Mutants of a minibinder designed against a YdhG-like protein

The target is a YdhG-like domain-containing protein from Bacillota.

Target sequence: MTQTNPIDDYIKQQDPRHQANLNAVRGTIRRELPDATEKIAWAMPTWWDKRNIIHFAAAKKHIGIYPGPAAVAHFSGDLTKRGLKFSKGAIQIPYGDDLPLDLIAAIACWCREQ

Starting binder sequence: SKYYKDKKVLYKVVKKKMKKVYKKYFVKKVKNPKNKEYAKDFYDELVSMLDKGEPVDKILAMLEGGEHMAEAFGLDKAVKEIEEIIELAQ

Predicted complex (target, then binder):
């Protein structure tokens, strides 16, 4: 197959040590948003359906999740409980063996239903 | 924002400052055509959101996305200027 998904292309260009984590995040969000268009916006992997639903990006030491400020606010208690850093619009997921994929799935699901 | 109580005034300031950032860094220093396109689409979307009067939390989140994009493009001065705009809008 010669057709490539732009998020696949994005991940292949990132630090090889992080690509497994990035693929796990992509797979998790894709499972929750099967009807959304996968594209690149803001130079980041993006799920789009009539609007940008959620983005992620590879940073040097973490994966950034950009789910919109309402989602960050909604999940802020769980984020705090898990010790994850976040701002108004961004959540930092450190690279590692035990990604909080259940949380990422819940965030993507919540974003879909808004 | 602790600096601006009127949302319309805040957004006019953010719009003016981000236009400067966009032209000075993204237009002038980004060479990759795809990255130029991403930056243009981001800037156009930000301007649209400001003009529509979208909630300030959405503008802050958008600016955080722009900060990451500037960092990914190696635009260290743009990162710092966007951080200042975020602080101004909080």
């Amino acid at each position: 197959m010669t057709q490539t998904n732009p998020i696949d292309d994005y991940i292949k260009q990132q630090d090889p040590r992080h690509q497994a984590n990035l693929n796990a995040v992509r797979g998790t969000i894709r499972r929750e948003l099967p009807d959304a268009t996968e594209k690149i916006a803001w130079a980041m992997p993006t799920w789009w359906d009539k609007r940008n639903i959620i983005h992620f990006a590879a940073a040097k030491k973490h994966i950034g999740i950009y789910p919109g400020p309402a989602a960050v606010a909604h999940f802020s208690g769980d984020l705090t409980k898990r010790g994850l850093k976040f701002s108004k619009g961004a959540i930092q997921i450190p690279y590692g063996d035990d990604l909080p994929l259940d949380l990422i799935a819940a965030i993507a699901c919540w974003c879909r239903e808004q | 924002s602790k600096y601006y109580k009127d949302k319309k005034v805040l957004y006019k300031v953010v719009k003016k400052k981000m236009k400067k950032v966009y032209k000075k860094y993204f237009v002038k220093k980004v060479k990759n055509p795809k990255n130029k396109e991403y930056a243009k689409d981001f800037y156009d979307e930000l301007v649209s959101m400001l003009d529509k009067g979208e909630p300030v939390d959405k503008i802050l989140a958008m600016l955080e996305g722009g900060e990451h994009m500037a960092e990914a493009f190696g635009l260290d001065k743009a990162v710092k200027e966007i951080e200042e705009i975020i602080e101004l809008a909080q």

All structures and binding outcomes described here are computed predictions, with no laboratory measurement behind them.

The first mutant carries E64Q in helix 3 of the binder. In the starting design, which is the initial baseline, Glu64 hydrogen-bonds to target Ser87 and to the backbone of Gly89 and Ala90 in the same loop. The mutation is predicted to diminish binding greatly. Gln64 makes no lasting contact, the binder shifts, and its Asp57 and Leu60 lose their hold on target Lys88. Since glutamine is nearly the same size as glutamate, the negative charge probably matters.

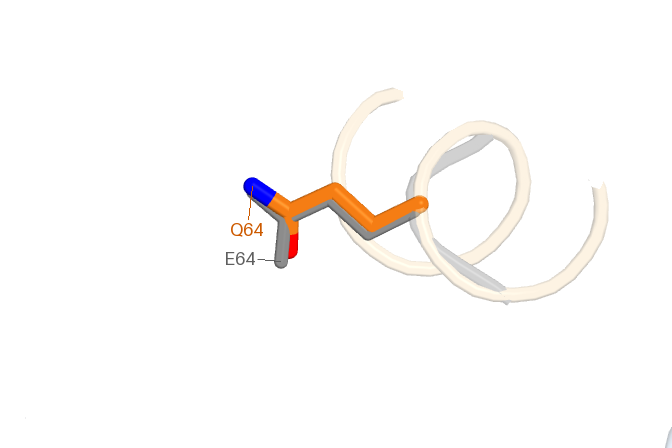
E64Q with the old binder laid onto the new pose, the old side chain in gray and the new in orange; target residues, blue in other close-ups, are too distant to be drawn. Here and below, any dashes link polar atoms that lie close in one sampled model; the description keeps to bonds found in a majority of the models.

E64D shortens the same loop-binding side chain by one carbon and keeps its charge. Predicted affinity is far lower. The mutant cannot be placed reliably on the target, so its contacts are unknown, but aspartate may be too short to reach the loop.

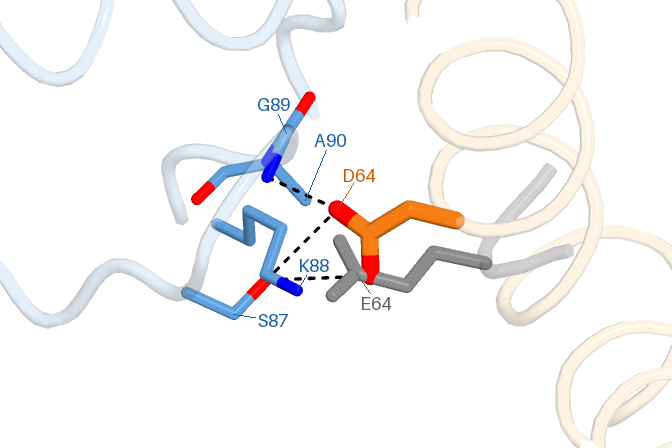
E64D beside target Ser87, Lys88, Gly89 and Ala90.

H68V replaces a helix 3 histidine that rests against target Met44 and Ala57. The calculation strongly disfavors it. Val68 touches target Met44 and Tyr66, but the binder moves, breaking contacts with target Pro69 and Lys88, including the salt bridge from binder Asp57. Valine branches close to the backbone and may fit poorly at this point in the helix.

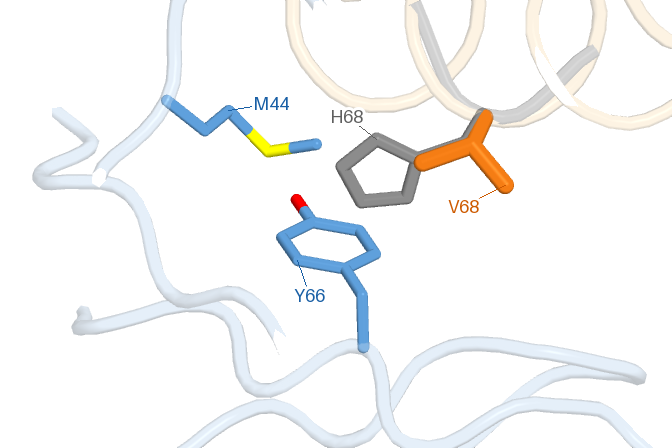
H68V with target Met44 and Tyr66, the old binder superposed on the new pose.

K58D reverses the charge of a helix 3 residue that only grazes target Pro69. The mutation is predicted to boost binding, and this mutant becomes the baseline. Asp58 is just as peripheral, but its neighbor Asp57 now packs against target Lys88 in addition to forming the salt bridge. Replacing a positive charge with a negative one plausibly makes this part of the binder more attractive to that lysine.

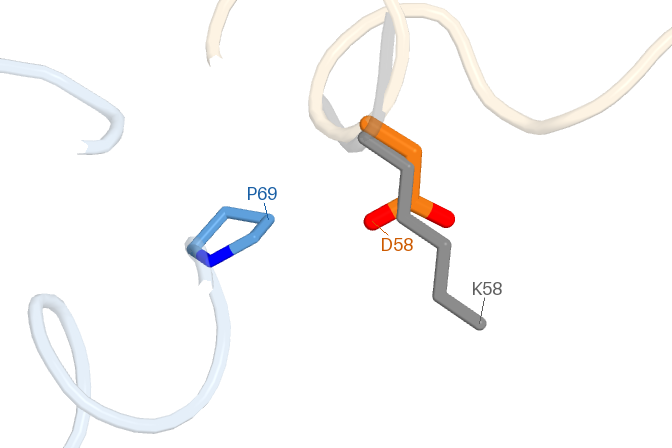
K58D next to target Pro69.

E64T is made on the new baseline, where binder Glu64 hydrogen-bonds to target Ser87 and the backbone of Lys88, Gly89 and Ala90. Predicted affinity is much lower. Thr64 has no persistent partner, although binder His68 gains a contact with target Tyr66. A short, neutral side chain apparently cannot stand in for a carboxylate that accepts hydrogen bonds along the loop.

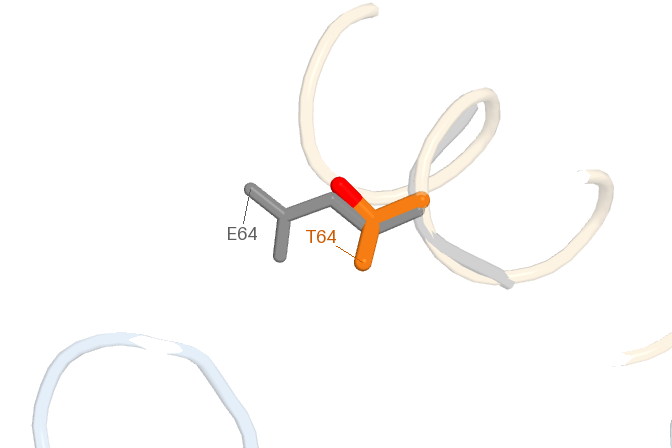
E64T with the old binder overlaid on the new pose and no target residue near enough to draw.

E64H puts an imidazole ring in place of the glutamate that binds this loop. It is heavily disfavored by the calculation. His64 leans on target Ser87 without the former hydrogen bonds, while binder Tyr38 and His68 pick up target Trp42 and Tyr66, respectively. The added packing seems a poor exchange for the polar network.

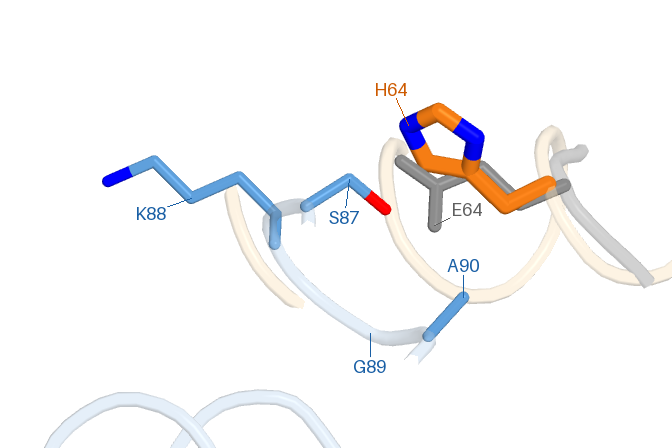
E64H at the target loop from Ser87 to Ala90.

E45F changes a helix 2 glutamate that, in the baseline, lightly brushes target Trp42 and Asn52. The mutation is predicted to diminish binding sharply. No dependable model of the complex emerges, and the marginal contacts of the glutamate do not explain so large an effect.

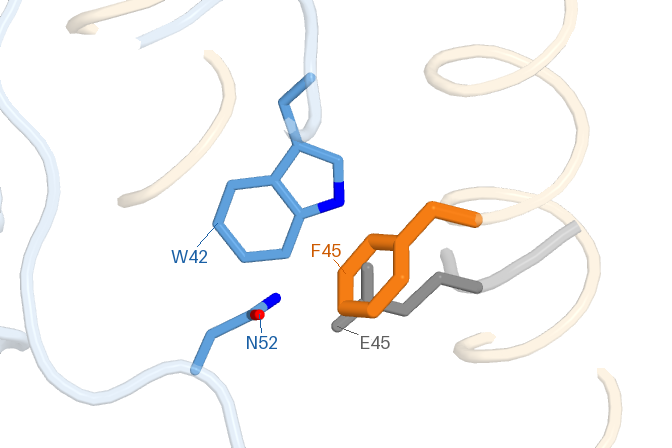
E45F near target Trp42 and Asn52.

M62R introduces a charge in helix 3, where binder Met62 lies against target Trp42. Predicted affinity is lower. Arg62 still meets the tryptophan, and binder Glu45 forms a hydrogen bond to it. The likely cost is that a charged group, which prefers water, now occupies a site suited to nonpolar methionine.

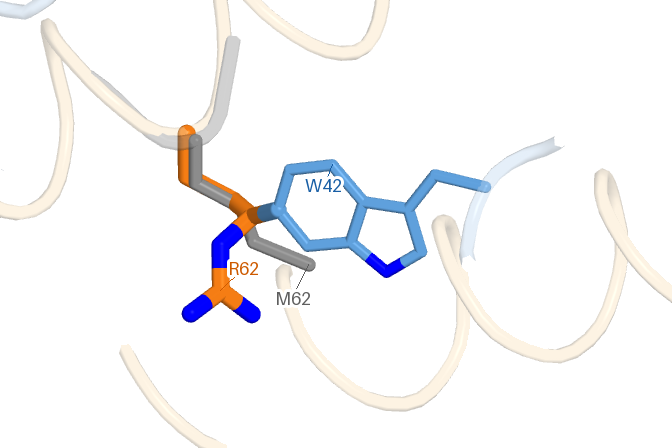
M62R alongside target Trp42.

E45H places histidine at the helix 2 position on the fringe of target Trp42 and Asn52. Predicted affinity is essentially unchanged, and the baseline keeps Glu45. Both His45 and binder Tyr38 now pack against Trp42, with no evident net benefit. Taken with E45F, this suggests that the position can do without a negative charge but prefers a polar side chain.

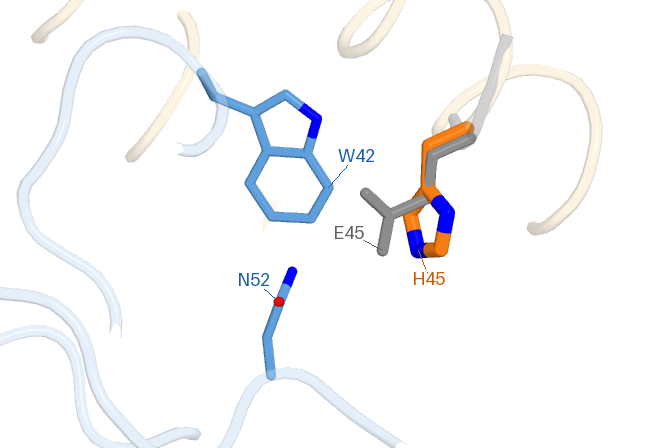
E45H with target Trp42 and Asn52.

E64K reverses the charge of the binder glutamate bonded to the target's Ser87 to Ala90 loop. The calculation disfavors this mutant by a wide margin. Lys64 only skims target Tyr66, Ser87 and Ala90, and extra packing by binder Tyr38 and His68 does not compensate. Lysine donates hydrogen bonds, whereas this loop appears to need an acceptor.

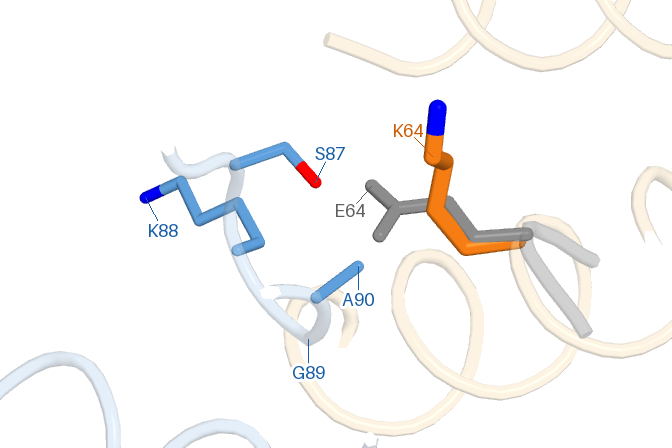
E64K and target Ser87, Lys88, Gly89 and Ala90.

F42Y adds a hydroxyl to binder Phe42, a helix 2 residue that sits against target Trp42. The calculation is about neutral on the mutation, which is not carried forward. Tyr42 keeps the same contact, suggesting that the shared aromatic ring does the work.

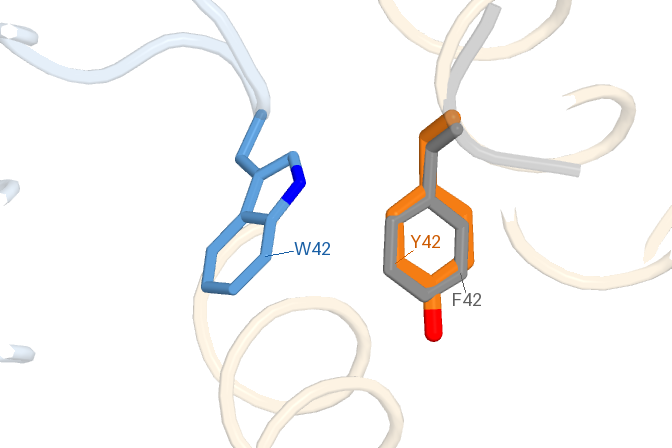
Binder mutation F42Y beside target Trp42.

H68A trims binder His68, which touches target Met44, Ala57 and Ala59 in the baseline, to a methyl side chain. Predicted affinity is higher, and the mutation joins K58D in the baseline. Ala68 gives up the histidine's partners and settles against target Tyr66, on a strand. Valine also reaches Tyr66, so that contact alone is unlikely to explain the gain. Alanine is smaller and a much better helix former, and may let helix 3 lie against the target without displacing its other contacts.

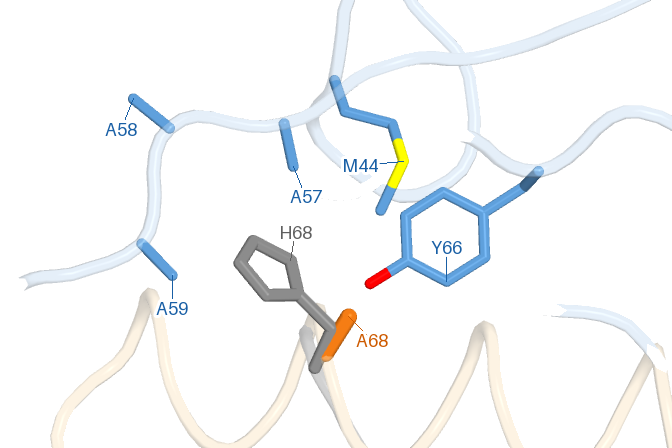
H68A among target Met44, Ala57, Ala58, Ala59 and Tyr66.

M69Y alters the next residue of helix 3, a methionine in contact with target Trp42 and Ala43. It is predicted to diminish binding severely. Tyr69 keeps Ala43 but loses Trp42, and binder Phe73 also parts from Ala43. A rigid ring probably cannot follow the surface as flexible methionine does, and may crowd the phenylalanine one turn away.

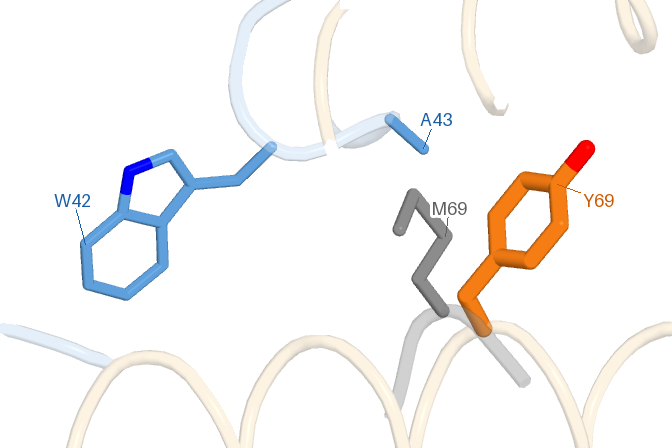
M69Y with target Trp42 and Ala43.

F42Y is tested again on the baseline containing Ala68, where binder Phe42 still contacts target Trp42. Predicted affinity stays about level, and phenylalanine is retained. Tyr42 meets the tryptophan as before, so the hydroxyl appears to be tolerated in either background.

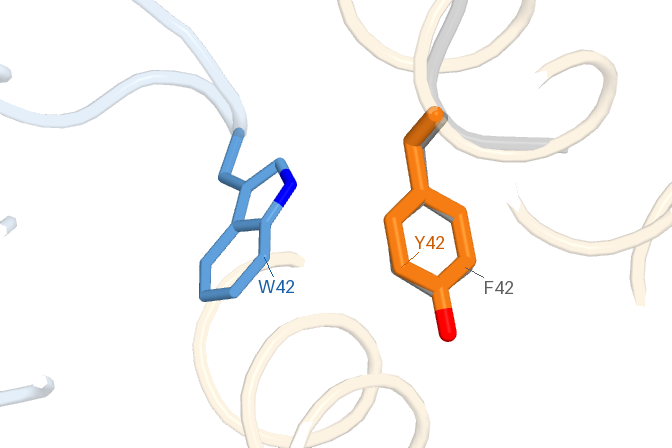
F42Y in the Ala68 binder, with target Trp42.

F42I exchanges that same ring against target Trp42 for a branched aliphatic side chain. The mutant is strongly disfavored by the calculation. Ile42 still touches the tryptophan, so the list of partners does not account for the drop. Given the tolerance of tyrosine, a broad aromatic surface may be what suits the indole ring.

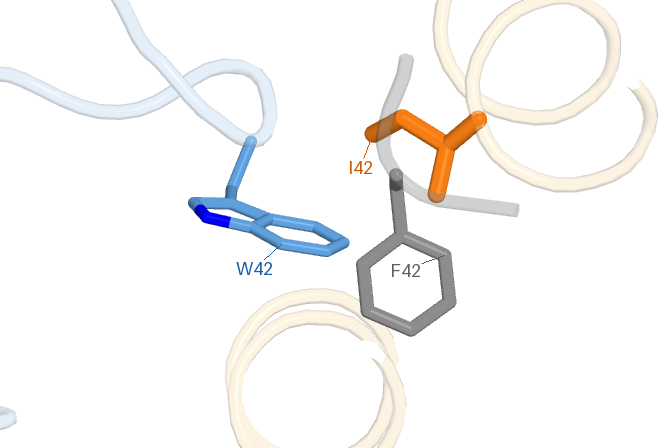
Binder mutation F42I next to target Trp42.

F73A removes the ring of a helix 3 phenylalanine that covers target Ala43. Predicted affinity is far lower. Ala73 has no stable contact, and the binder is repositioned, with Asp57 and Leu60 no longer packed against target Lys88 and Ala61 separated from target Pro69. The large side chain seems to seat the helix, supporting contacts several turns away.

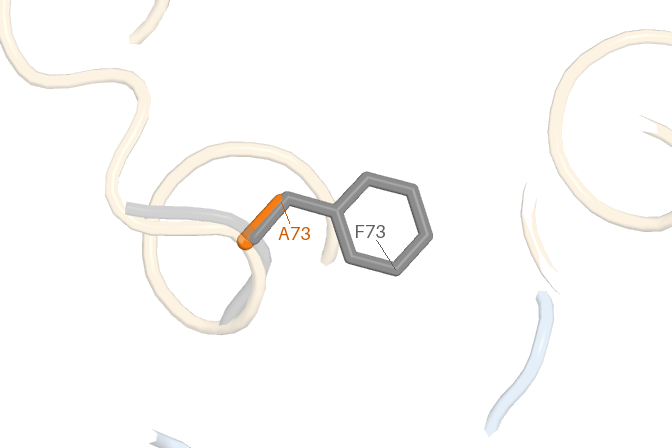
F73A with the old binder superposed on the new pose; no target residue lies within drawing range.

E64M substitutes a nonpolar side chain of similar length for the glutamate that hydrogen-bonds to target Ser87 and the adjoining backbone. It is predicted to diminish binding greatly. Met64 lies on target Tyr66 in an altered pose, where binder Phe42 trades target Trp42 for Ala43 and binder Asp57 and Leu60 lose their packing on target Lys88. Length alone appears insufficient to hold the binder in register.

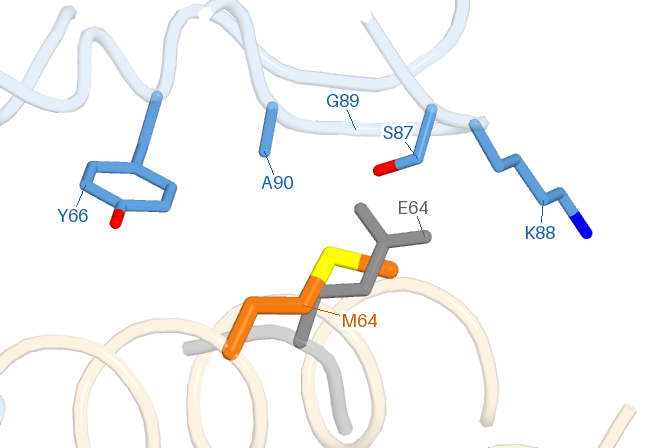
E64M with target Tyr66 and the loop from Ser87 to Ala90.

E64L replaces the same hydrogen-bonded glutamate with a branched hydrophobic residue. Predicted affinity is much lower. Leu64 contacts target Pro69 and Gly89, and the binder shifts, gaining hydrogen bonds from its Glu71 and Gln90 to target Tyr66 and Lys88, respectively. Binder Asp57 loses both its packing and its salt bridge. As with methionine, the likely problem is that a nonpolar group cannot satisfy the loop's hydrogen-bond donors.

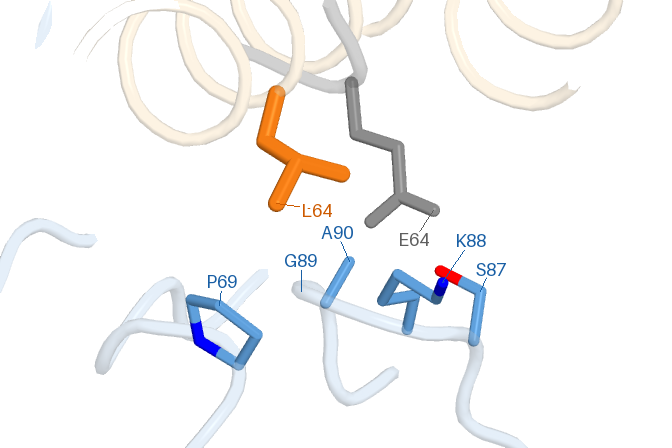
E64L with target Pro69 and the loop from Ser87 to Ala90.

The best design of the series carries K58D and H68A. Its predicted affinity is far higher than that of the starting design, and its interface is modelled with confidence.

Final binder sequence: SKYYKDKKVLYKVVKKKMKKVYKKYFVKKVKNPKNKEYAKDFYDELVSMLDKGEPVDDILAMLEGGEAMAEAFGLDKAVKEIEEIIELAQ

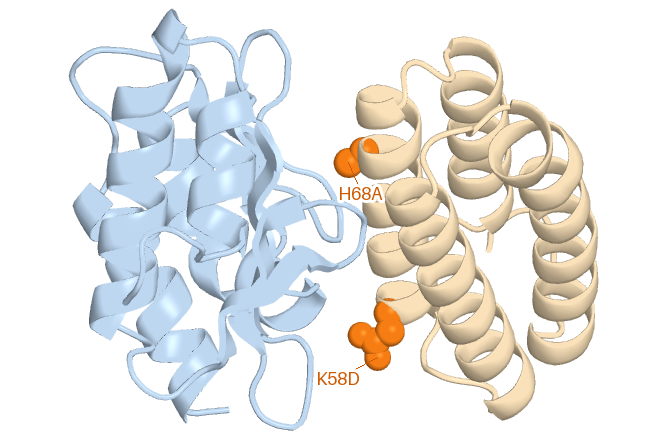
The whole final complex, with the target in pale blue, the binder in pale orange and the side chains changed by K58D and H68A as orange spheres.

Against this target, the predictions favor a binder that engages a polar loop and a hydrophobic patch together. The target loop from Ser87 to Ala90 calls for glutamate at binder position 64, apparently for both its charge and its reach, since every shorter, neutral or positive replacement tried is strongly disfavored. Nearby, binder Asp57 forms a salt bridge with target Lys88, while binder Leu60 and Ala61 pack against target Lys88 and Pro69, respectively, although these positions are not varied here. At binder position 58, aspartate is favored over lysine.

The hydrophobic patch, formed by target Ile40, Trp42 and Ala43, is met by binder Tyr38, Phe42, Met62, Met69 and Phe73. On the binder's side, the predictions favor an aromatic ring at 42, methionine over arginine at 62, flexible methionine over tyrosine at 69, and the bulk of phenylalanine at 73. They also favor a small alanine at 68, facing target Tyr66, and a polar residue at the marginal position 45. Isoleucine at 42, phenylalanine at 45, valine at 68 and alanine at 73 are best avoided, as is trading the hydrogen bonds of Glu64 for extra packing elsewhere.